Q: The target is a helix-turn-helix protein from Actinoplanes: MITQRPAYDYAALGVAISKARRAAELTVEALGERSGVSRRHLIDIEQGNKKVSAGLLYAIAAGLGIDGGDLFREGYPDSARDS

The starting antibody Fv, with VH and VL each numbered sequentially, is: VH: QVQLVQSGAEVKKPGSSVKVSCKASGGTFFSPIISWVRQAPGQGLEWMGWINAVTGKTNYAQKFQGRVIITADESSNTAYMELNSLKSEDTAVYYCAKNLLFFNFKTGTPLGFALIIWGQGTMVTVSS VL: DIVLTQTPLSLPVSLGDQASISCRSSQSLLSSDGNTYLHWYLQKPGQSPKLLIYKVSNRYSGVPDRFSGSGSGTDFTLKISRVEAEDLGVYFCSQGNPNLELTFGAGTKLELK

Folding the sequences together gives this model.
């Protein structure tokens, strides 16, 4: 029997980033400028198509004006959050 | 690290206006929302309002509505607070601070905020 | 608007004492998400205020564990288990909702006897 650790959910993280960005009324380009991330890279991140390093996650959170830990928790695997 | 650096002390006459600047330095990351807070000598803290530096949207405390104008220049990472029709009771230290937003990721709505990085303060003295 | 009432306004202590500061809100601060967005700031002499505790009980980065916050609804408390010289200054409670004004309590001055 192979035991696997739950993977971090980059799709959930991307949704969380997109929601927070829209609530702050920021364009993807504006958030990218504030976070040091290209527009194309941020689009991929919001769509869940790119992994996000811890350093980049905190840069995005800073650009949104939100707590990086709160944002990080949005990518926690569902199995870690249920029951 | 990121710092908020404010313009220097000012001495003003009653009836005039003052405009205090607040510049982010030490990084490319600038929180979109900046608050202004003042403190009269020996007194507590009064929140004056905030601005979303990207959209220009403001929210002013009712006490200052009609007298305060908060603006931002995104290209220079600088926010400004202008207070009009100055009176002696406007003598205070004026602070800028970055907002930290608490956010409900399920509903997509803001829940609250705190002030996490404060400028050094700008003393404004109003005297005749 | 929400009014925050701090007691006491002045709290004389000796170094090593336990200190307790109260903040009472004119209405419940419980949010729809079950959290409470009440914060504490410390302003040391000659300095800008700095965030100390957020959301009732969470210590901000670099804040020693001798500081603790508690409370719910309308009544909140900040405790210092053993006062040190660097803890002297004025403590403000605050609430901040983006849909409402940010408000501060009047402050509690922690000072030597």
């Amino acid at each position: 029997m192979i035991t696997q650790r739950p993977a971090y959910d980059y799709a959930a993280l991307g949704v969380a980033i997109s929601k927070a960005r829209r609530a702050a009324e920021l364009t993807v380009e504006a958030l990218g400028e504030r976070s040091g991330v290209s527009r194309r890279h941020l689009i991929d991140i919001e769509q869940g198509n790119k992994k996000v390093s811890a350093g980049l996650l905190y840069a995005i959170a800073a650009g949104l004006g939100i707590d990086g830990g709160d944002l990080f928790r949005e990518g926690y695997p569902d199995s870690a959050r249920d029951s | 690290q990121v710092q908020l650096v404010q313009s220097g002390a000012e001495v003003k006459k009653p009836g005039s206006s003052v405009k205090v600047s607040c510049k982010a330095s030490g990084g490319t990351f600038f929180s979109p929302i900046i608050s202004w807070v003042r403190q009269a000598p020996g007194q507590g803290l009064e929140w004056m309002g905030w601005i979303n530096a990207v959209t220009g949207k403001t929210n002013y405390a009712q006490k200052f509505q009609g007298r305060v104008i908060i603006t931002a220049d995104e290209s220079s990472n600088t926010a400004y607070m202008e207070l009009n029709s100055l009176k002696s009771e406007d003598t205070a230290v004026y602070y800028c601070a970055k907002n930290l937003l608490f956010f409900n990721f399920k509903t997509g709505t803001p829940l609250g905020f705190a002030l996490i990085i404060w400028g050094q303060g700008t003393m404004v003295t109003v005297s005749s | 608007d929400i009014v925050l009432t701090q007691t006491p306004l002045s709290l004389p202590v000796s170094l090593g004492d336990q200190a307790s500061i109260s903040c009472r809100s004119s209405q419940s601060l419980l949010s729809s998400d079950g959290n409470t967005y009440l914060h504490w700031y410390l302003q040391k002499p000659g300095q800008s205020p700095k965030l100390l505790i957020y959301k009732v009980s969470n210590r901000y980065s670099g804040v020693p564990d001798r500081f603790s916050g508690s409370g719910s609804g309308t009544d909140f408390t900040l405790k210092i288990s053993r006062v040190e010289a660097e803890d002297l200054g004025v403590y403000f409670c605050s609430q901040g909702n983006p849909n409402l004004e940010l408000t501060f309590g009047a402050g509690t001055k922690l000072e030597l006897k």

A: The structures and binding outcomes here are all predictions, with no measurements behind them.

Q: The first trial puts arginine in place of VH Ser31, valine in place of VH Thr55 and methionine in place of VH Phe105. Ser31 grazes the target, Thr55 rests against target Glu25, and Phe105, in CDR-H3, sits among target Ala16, Ile66, Asp70, Leu71 and Glu74. Would this variant lose grip?

A: Yes, its predicted grip loosens greatly. No reliable bound arrangement emerges, and the blame cannot be assigned to one substitution.

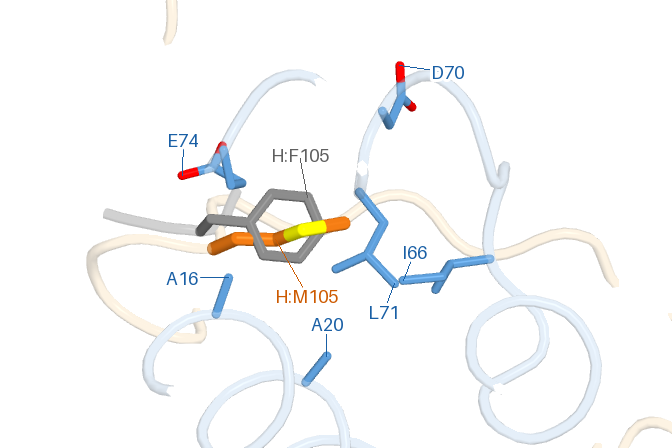
Methionine (orange) in place of VH Phe105 (gray), with target residues including Ala16, Ile66 and Leu71 in blue. Throughout, dashed lines are the polar contacts of just the one model drawn; the text counts only contacts that most of the models share.

Q: Judge asparagine alone in place of VH Phe105, the ring against target Ile66 and Leu71. Does binding drop?

A: Yes, predicted binding drops sharply, again without a dependable pose. A small polar side chain probably cannot fill that largely hydrophobic site.

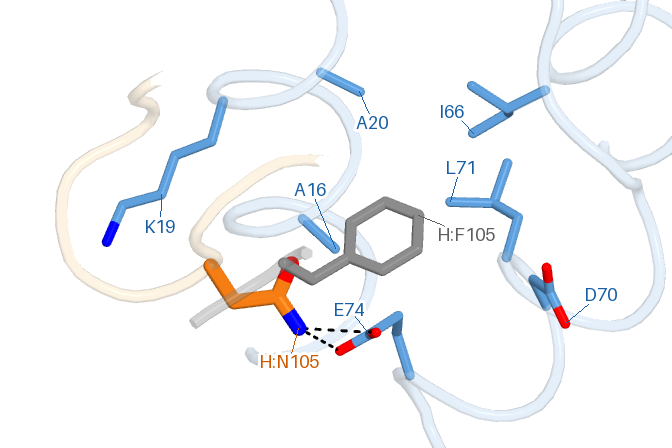
Asparagine in place of VH Phe105, near target Ala16, Ile66 and Leu71.

Q: With serine in place of VH Thr55, the CDR-H2 residue against target Glu25, does the binder become less sticky?

A: No, it is predicted to become stickier, and this design is now the incumbent. Ser55 keeps the contact and adds a hydrogen bond to Glu25, while the VH Ser31 backbone gains one to target Arg34. Shedding the methyl group may let the hydroxyl orient better.

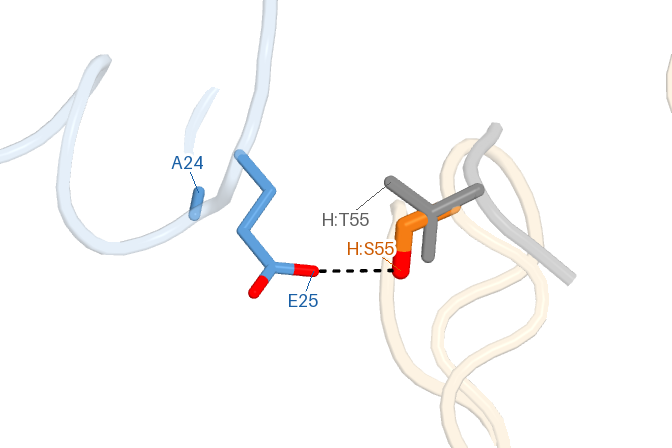
Serine in place of VH Thr55, beside target Ala24 and Glu25.

Q: Next come lysine in place of VH Phe30, isoleucine in place of VH Phe103 and alanine in place of VH Gly108. Phe30's backbone hydrogen-bonds to target Arg34, Phe103 covers target Lys19, Ala20 and Ala23, and Gly108 skims Ala23. Any binding penalty?

A: None; it's a large predicted bonus, and all three carry forward. Lys30 keeps its bond, leans on Arg34 and adds a backbone-to-backbone bond with target Ala62. Ile103 meets Ala20 and Ala23, and Ala108 reaches Lys19, although VH Ser31 and Phe105 lose backbone bonds. A closer fit to the helices may explain the gain, but no substitution is isolated.

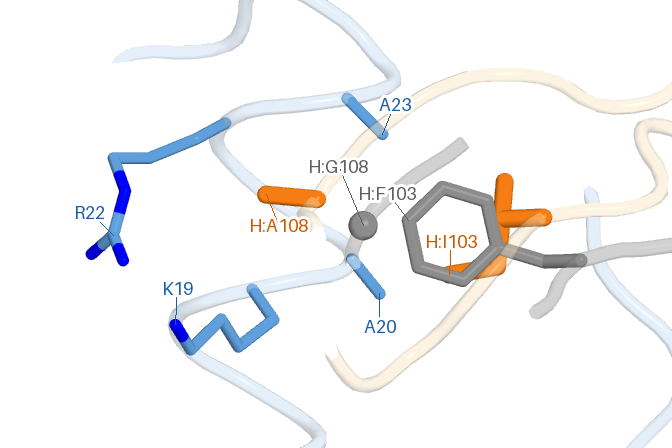
Isoleucine in place of VH Phe103 and alanine in place of VH Gly108, near target Lys19, Ala20 and Ala23.

Q: Now take glycine in place of VH Ala108, isoleucine in place of VH Pro110 and alanine in place of VL Tyr60. Ala108 contacts target Lys19, Pro110 brushes target Ala23, and Tyr60 has no lasting contact. Is binding tightened or loosened?

A: Tightened, by the look of the prediction, making this the incumbent. Ile110 settles on Ala23, while Gly108 only grazes the helix and VH Leu101 leaves target Ala24. The added hydrophobic contact may help, though its share is unknown.

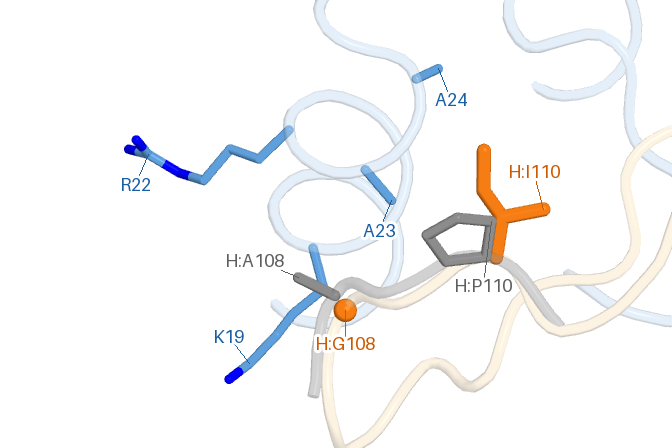
Glycine in place of VH Ala108 and isoleucine in place of VH Pro110, near target Lys19 and Ala23.

Q: What's the verdict on threonine in place of VH Ser55, aspartate in place of VH Leu101 and phenylalanine in place of VH Gly108? Ser55 hydrogen-bonds to target Glu25, Leu101 lies against target Gly65 with their backbones bonded, and Gly108 skims target Lys19 and Ala23.

A: Unfavourable, with much weaker predicted binding. Thr55 loses the hydrogen bond, and Asp101 retains only the backbone bond. Phe108 reaches target Lys19 and Ala20, but VH Ile103 leaves Ala23 and VH Lys106 loses its bond to Lys19. Any of these losses could contribute.

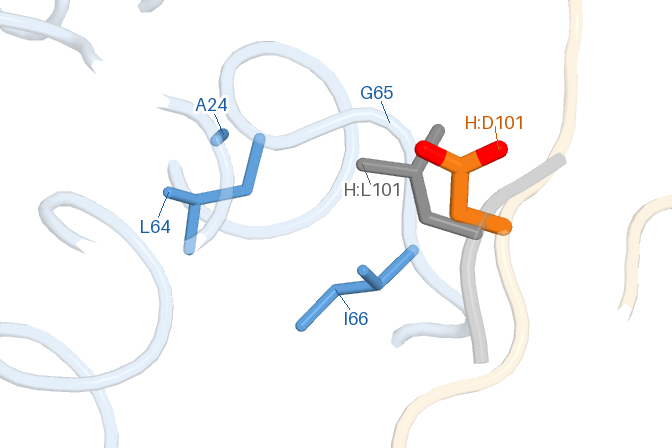
Aspartate in place of VH Leu101, near target Ala24, Gly65 and Ile66.

Q: With only phenylalanine in place of VH Leu101, the partner of target Gly65, would the binder lose grip?

A: Yes, its modelled grip loosens. Phe101 keeps the backbone bond and touches target Gly65 and Ile66, yet VH Ile103 comes off target Ala23. The larger ring may disturb how the loop sits.

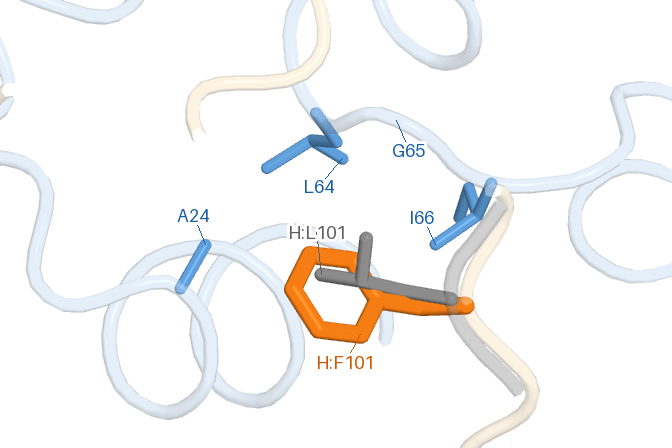
Phenylalanine in place of VH Leu101, near target Gly65 and Ile66.

Q: Judge lysine in place of VH Phe105, which nestles among target Ala16, Ala20, Ile66, Asp70, Leu71 and Glu74. Does binding drop?

A: Yes, it drops steeply in the prediction, leaving no trustworthy pose. Despite the two acidic neighbours, a positive charge apparently cannot replace the ring's packing.

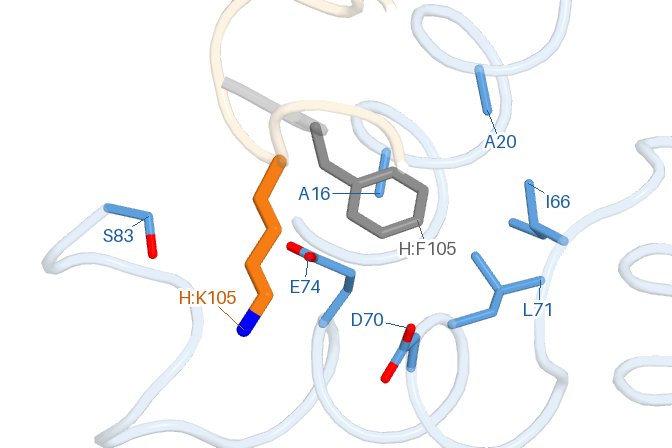
Lysine in place of VH Phe105, near target Ile66, Asp70, Leu71 and Glu74.

Q: Consider aspartate in place of VH Thr28, glutamine in place of VH Ser31 and glycine in place of VH Asn52. The first two old residues lightly touch the target around Ala62, and Asn52 hydrogen-bonds to the backbone of target Ala24. Does the binder become less sticky?

A: Yes, far less sticky, as computed. Asp28 and Gly52 make no stable contact, and Gln31 stays marginal. VH Pro32 gains contact with target Gly65 as VH Phe29 loses it, and VH Lys30 loses its Ala62 bond. The missing hydrogen bonds plausibly matter.

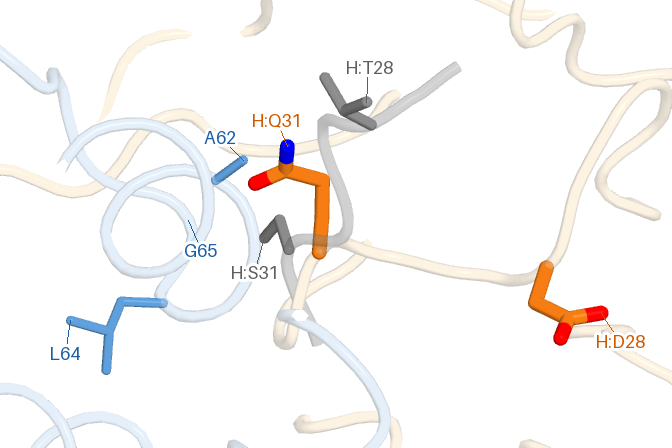
Glutamine in place of VH Ser31 and aspartate in place of VH Thr28, near target Ala62, Leu64 and Gly65.

Q: Any binding penalty from glycine in place of VH Pro32, arginine in place of VH Leu100 and isoleucine in place of VH Phe105? Pro32 meets target Leu26, Leu100 meets target Ile66, and Phe105 occupies the site by target Leu71.

A: Yes, a heavy predicted penalty, with no reliable pose to inspect. That fits a need for the ring at 105, but three hydrophobic contacts change together.

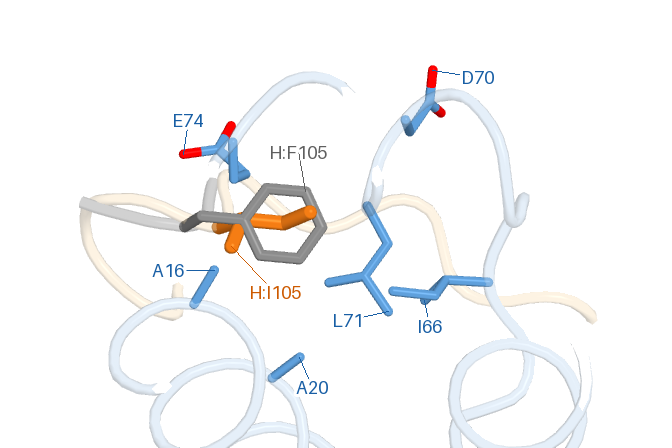
Isoleucine in place of VH Phe105, near target Ala16, Ile66 and Leu71.

Q: Next are asparagine in place of VH Ser31, isoleucine in place of VH Leu101 and glycine in place of VL Lys55. Ser31 grazes target Gly65, Leu101 rests on it, and Lys55 brushes target Asp70. Is binding tightened or loosened?

A: Greatly loosened, by the look of the model. Asn31 now lies against Gly65, while Ile101 keeps only its backbone bond. VH Phe29, Lys30 and Ser55 each lose a contact, suggesting a shift across several loops.

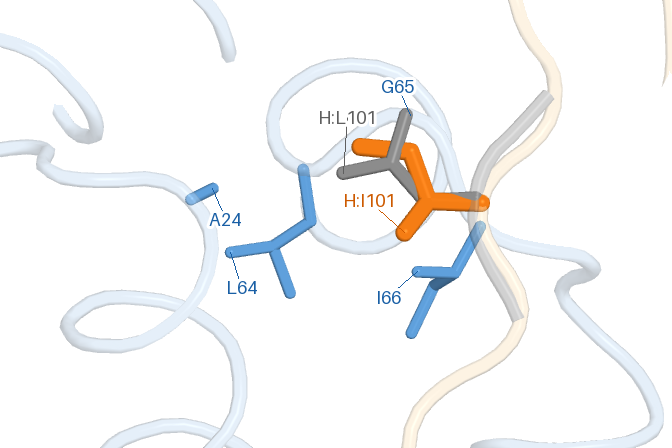
Isoleucine in place of VH Leu101, near target Ala24, Gly65 and Ile66.

Q: What's the verdict on proline in place of VH Asn52, which bonds to the backbone of target Ala24?

A: Unfavourable, with far weaker binding expected. Proline cannot donate that hydrogen bond and makes no steady contact. VH Leu100 gains target Asp67, but VH Lys30 loses both backbone bonds and VH Phe29 leaves target Gly65. Asn52 may therefore help position the neighbouring CDR-H1 too.

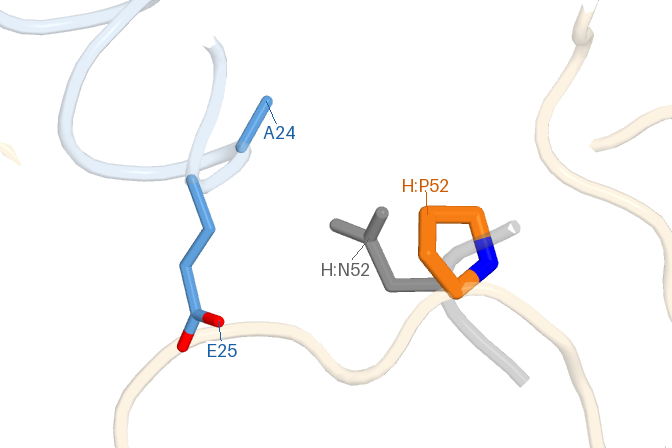
Proline in place of VH Asn52, beside target Ala24 and Glu25.

Q: VH Lys30 lies against target Arg34 and bonds through its backbone to Arg34 and target Ala62. With isoleucine in its place, does the binder become less sticky?

A: Yes, less sticky in the prediction. Ile30 loses both bonds and only skims the surface. Branching close to the backbone may hinder the approach those bonds need.

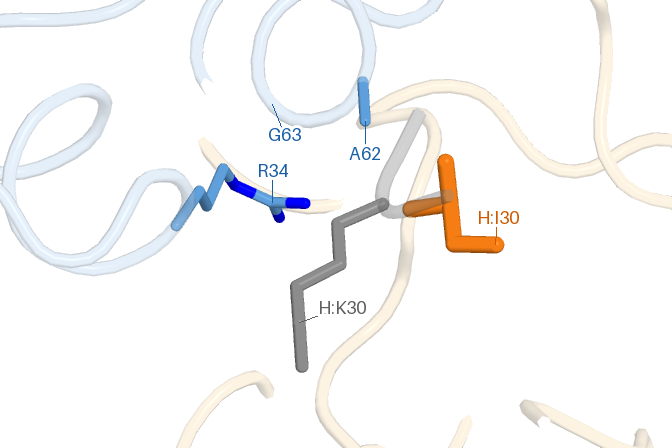
Isoleucine in place of VH Lys30, near target Arg34, Ala62 and Gly63.

Q: Take lysine in place of VH Thr107, alanine in place of VH Gly108 and lysine in place of VH Thr109, a stretch that just brushes target Lys19 and Ala23. Any binding penalty?

A: Essentially none predicted, and no bonus either, so the incumbent stays. Ala108 meets Lys19 again, but the new lysines make little or no contact and probably face solvent.

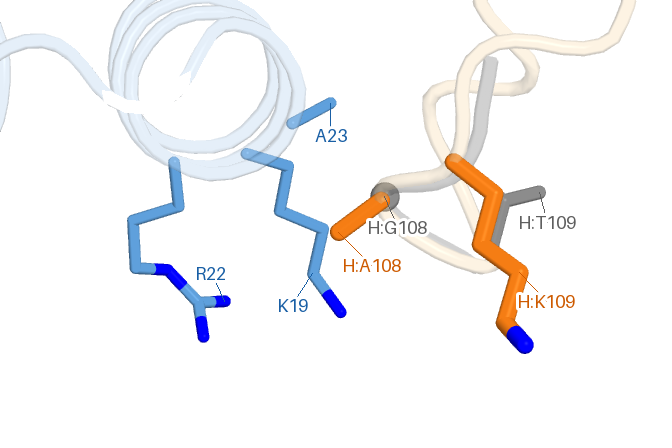
Alanine in place of VH Gly108 and lysine in place of VH Thr109, near target Lys19, Arg22 and Ala23.

Q: Consider alanine in place of VH Asn99, serine in place of VL Gly96 and threonine in place of VL Leu100. Asn99 grazes target Gly65, and the VL pair has no steady contact. Is binding tightened or loosened?

A: Seemingly neither, as modelled, and the incumbent stays. All three positions remain peripheral, which may explain the tolerance, although VH Lys106 loses its backbone bond to target Lys19.

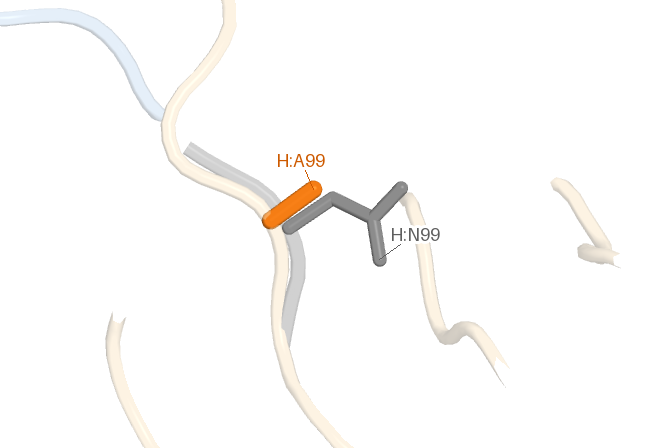
Alanine in place of VH Asn99, with no target residue close enough to draw.

Q: Which design is best overall?

A: The fifth trial's, predicted to bind far better than the start. It carries VH Lys30, Ser55, Ile103 and Ile110, plus VL Ala60: VH: QVQLVQSGAEVKKPGSSVKVSCKASGGTFKSPIISWVRQAPGQGLEWMGWINAVSGKTNYAQKFQGRVIITADESSNTAYMELNSLKSEDTAVYYCAKNLLFINFKTGTILGFALIIWGQGTMVTVSS VL: DIVLTQTPLSLPVSLGDQASISCRSSQSLLSSDGNTYLHWYLQKPGQSPKLLIYKVSNRASGVPDRFSGSGSGTDFTLKISRVEAEDLGVYFCSQGNPNLELTFGAGTKLELK

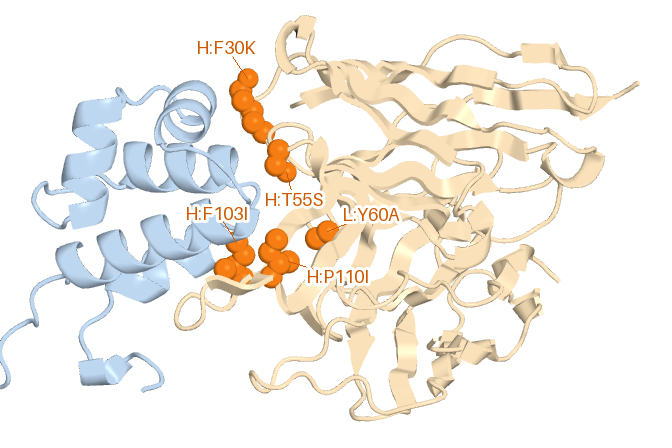
The final complex, with the target pale blue, the binder pale orange and side chains that differ from the start as orange spheres.

Q: What does this target want from a binder?

A: The predictions favour an interface carried by VH. In CDR-H3, they favour phenylalanine at 105 against target Ile66 and Leu71, and leucine at 101 against target Gly65. Isoleucines at 103 and 110 appear to suit the surface around target Ala23, though neither is tested alone. Among the polar contacts, they favour VH Asn52 for target Ala24, the small hydroxyl of VH Ser55 for target Glu25, and VH Lys30 with its backbone bonds to target Arg34 and Ala62.

They argue against polar or charged replacements at VH 105, a bulky ring at 101, proline at 52 and isoleucine at 30.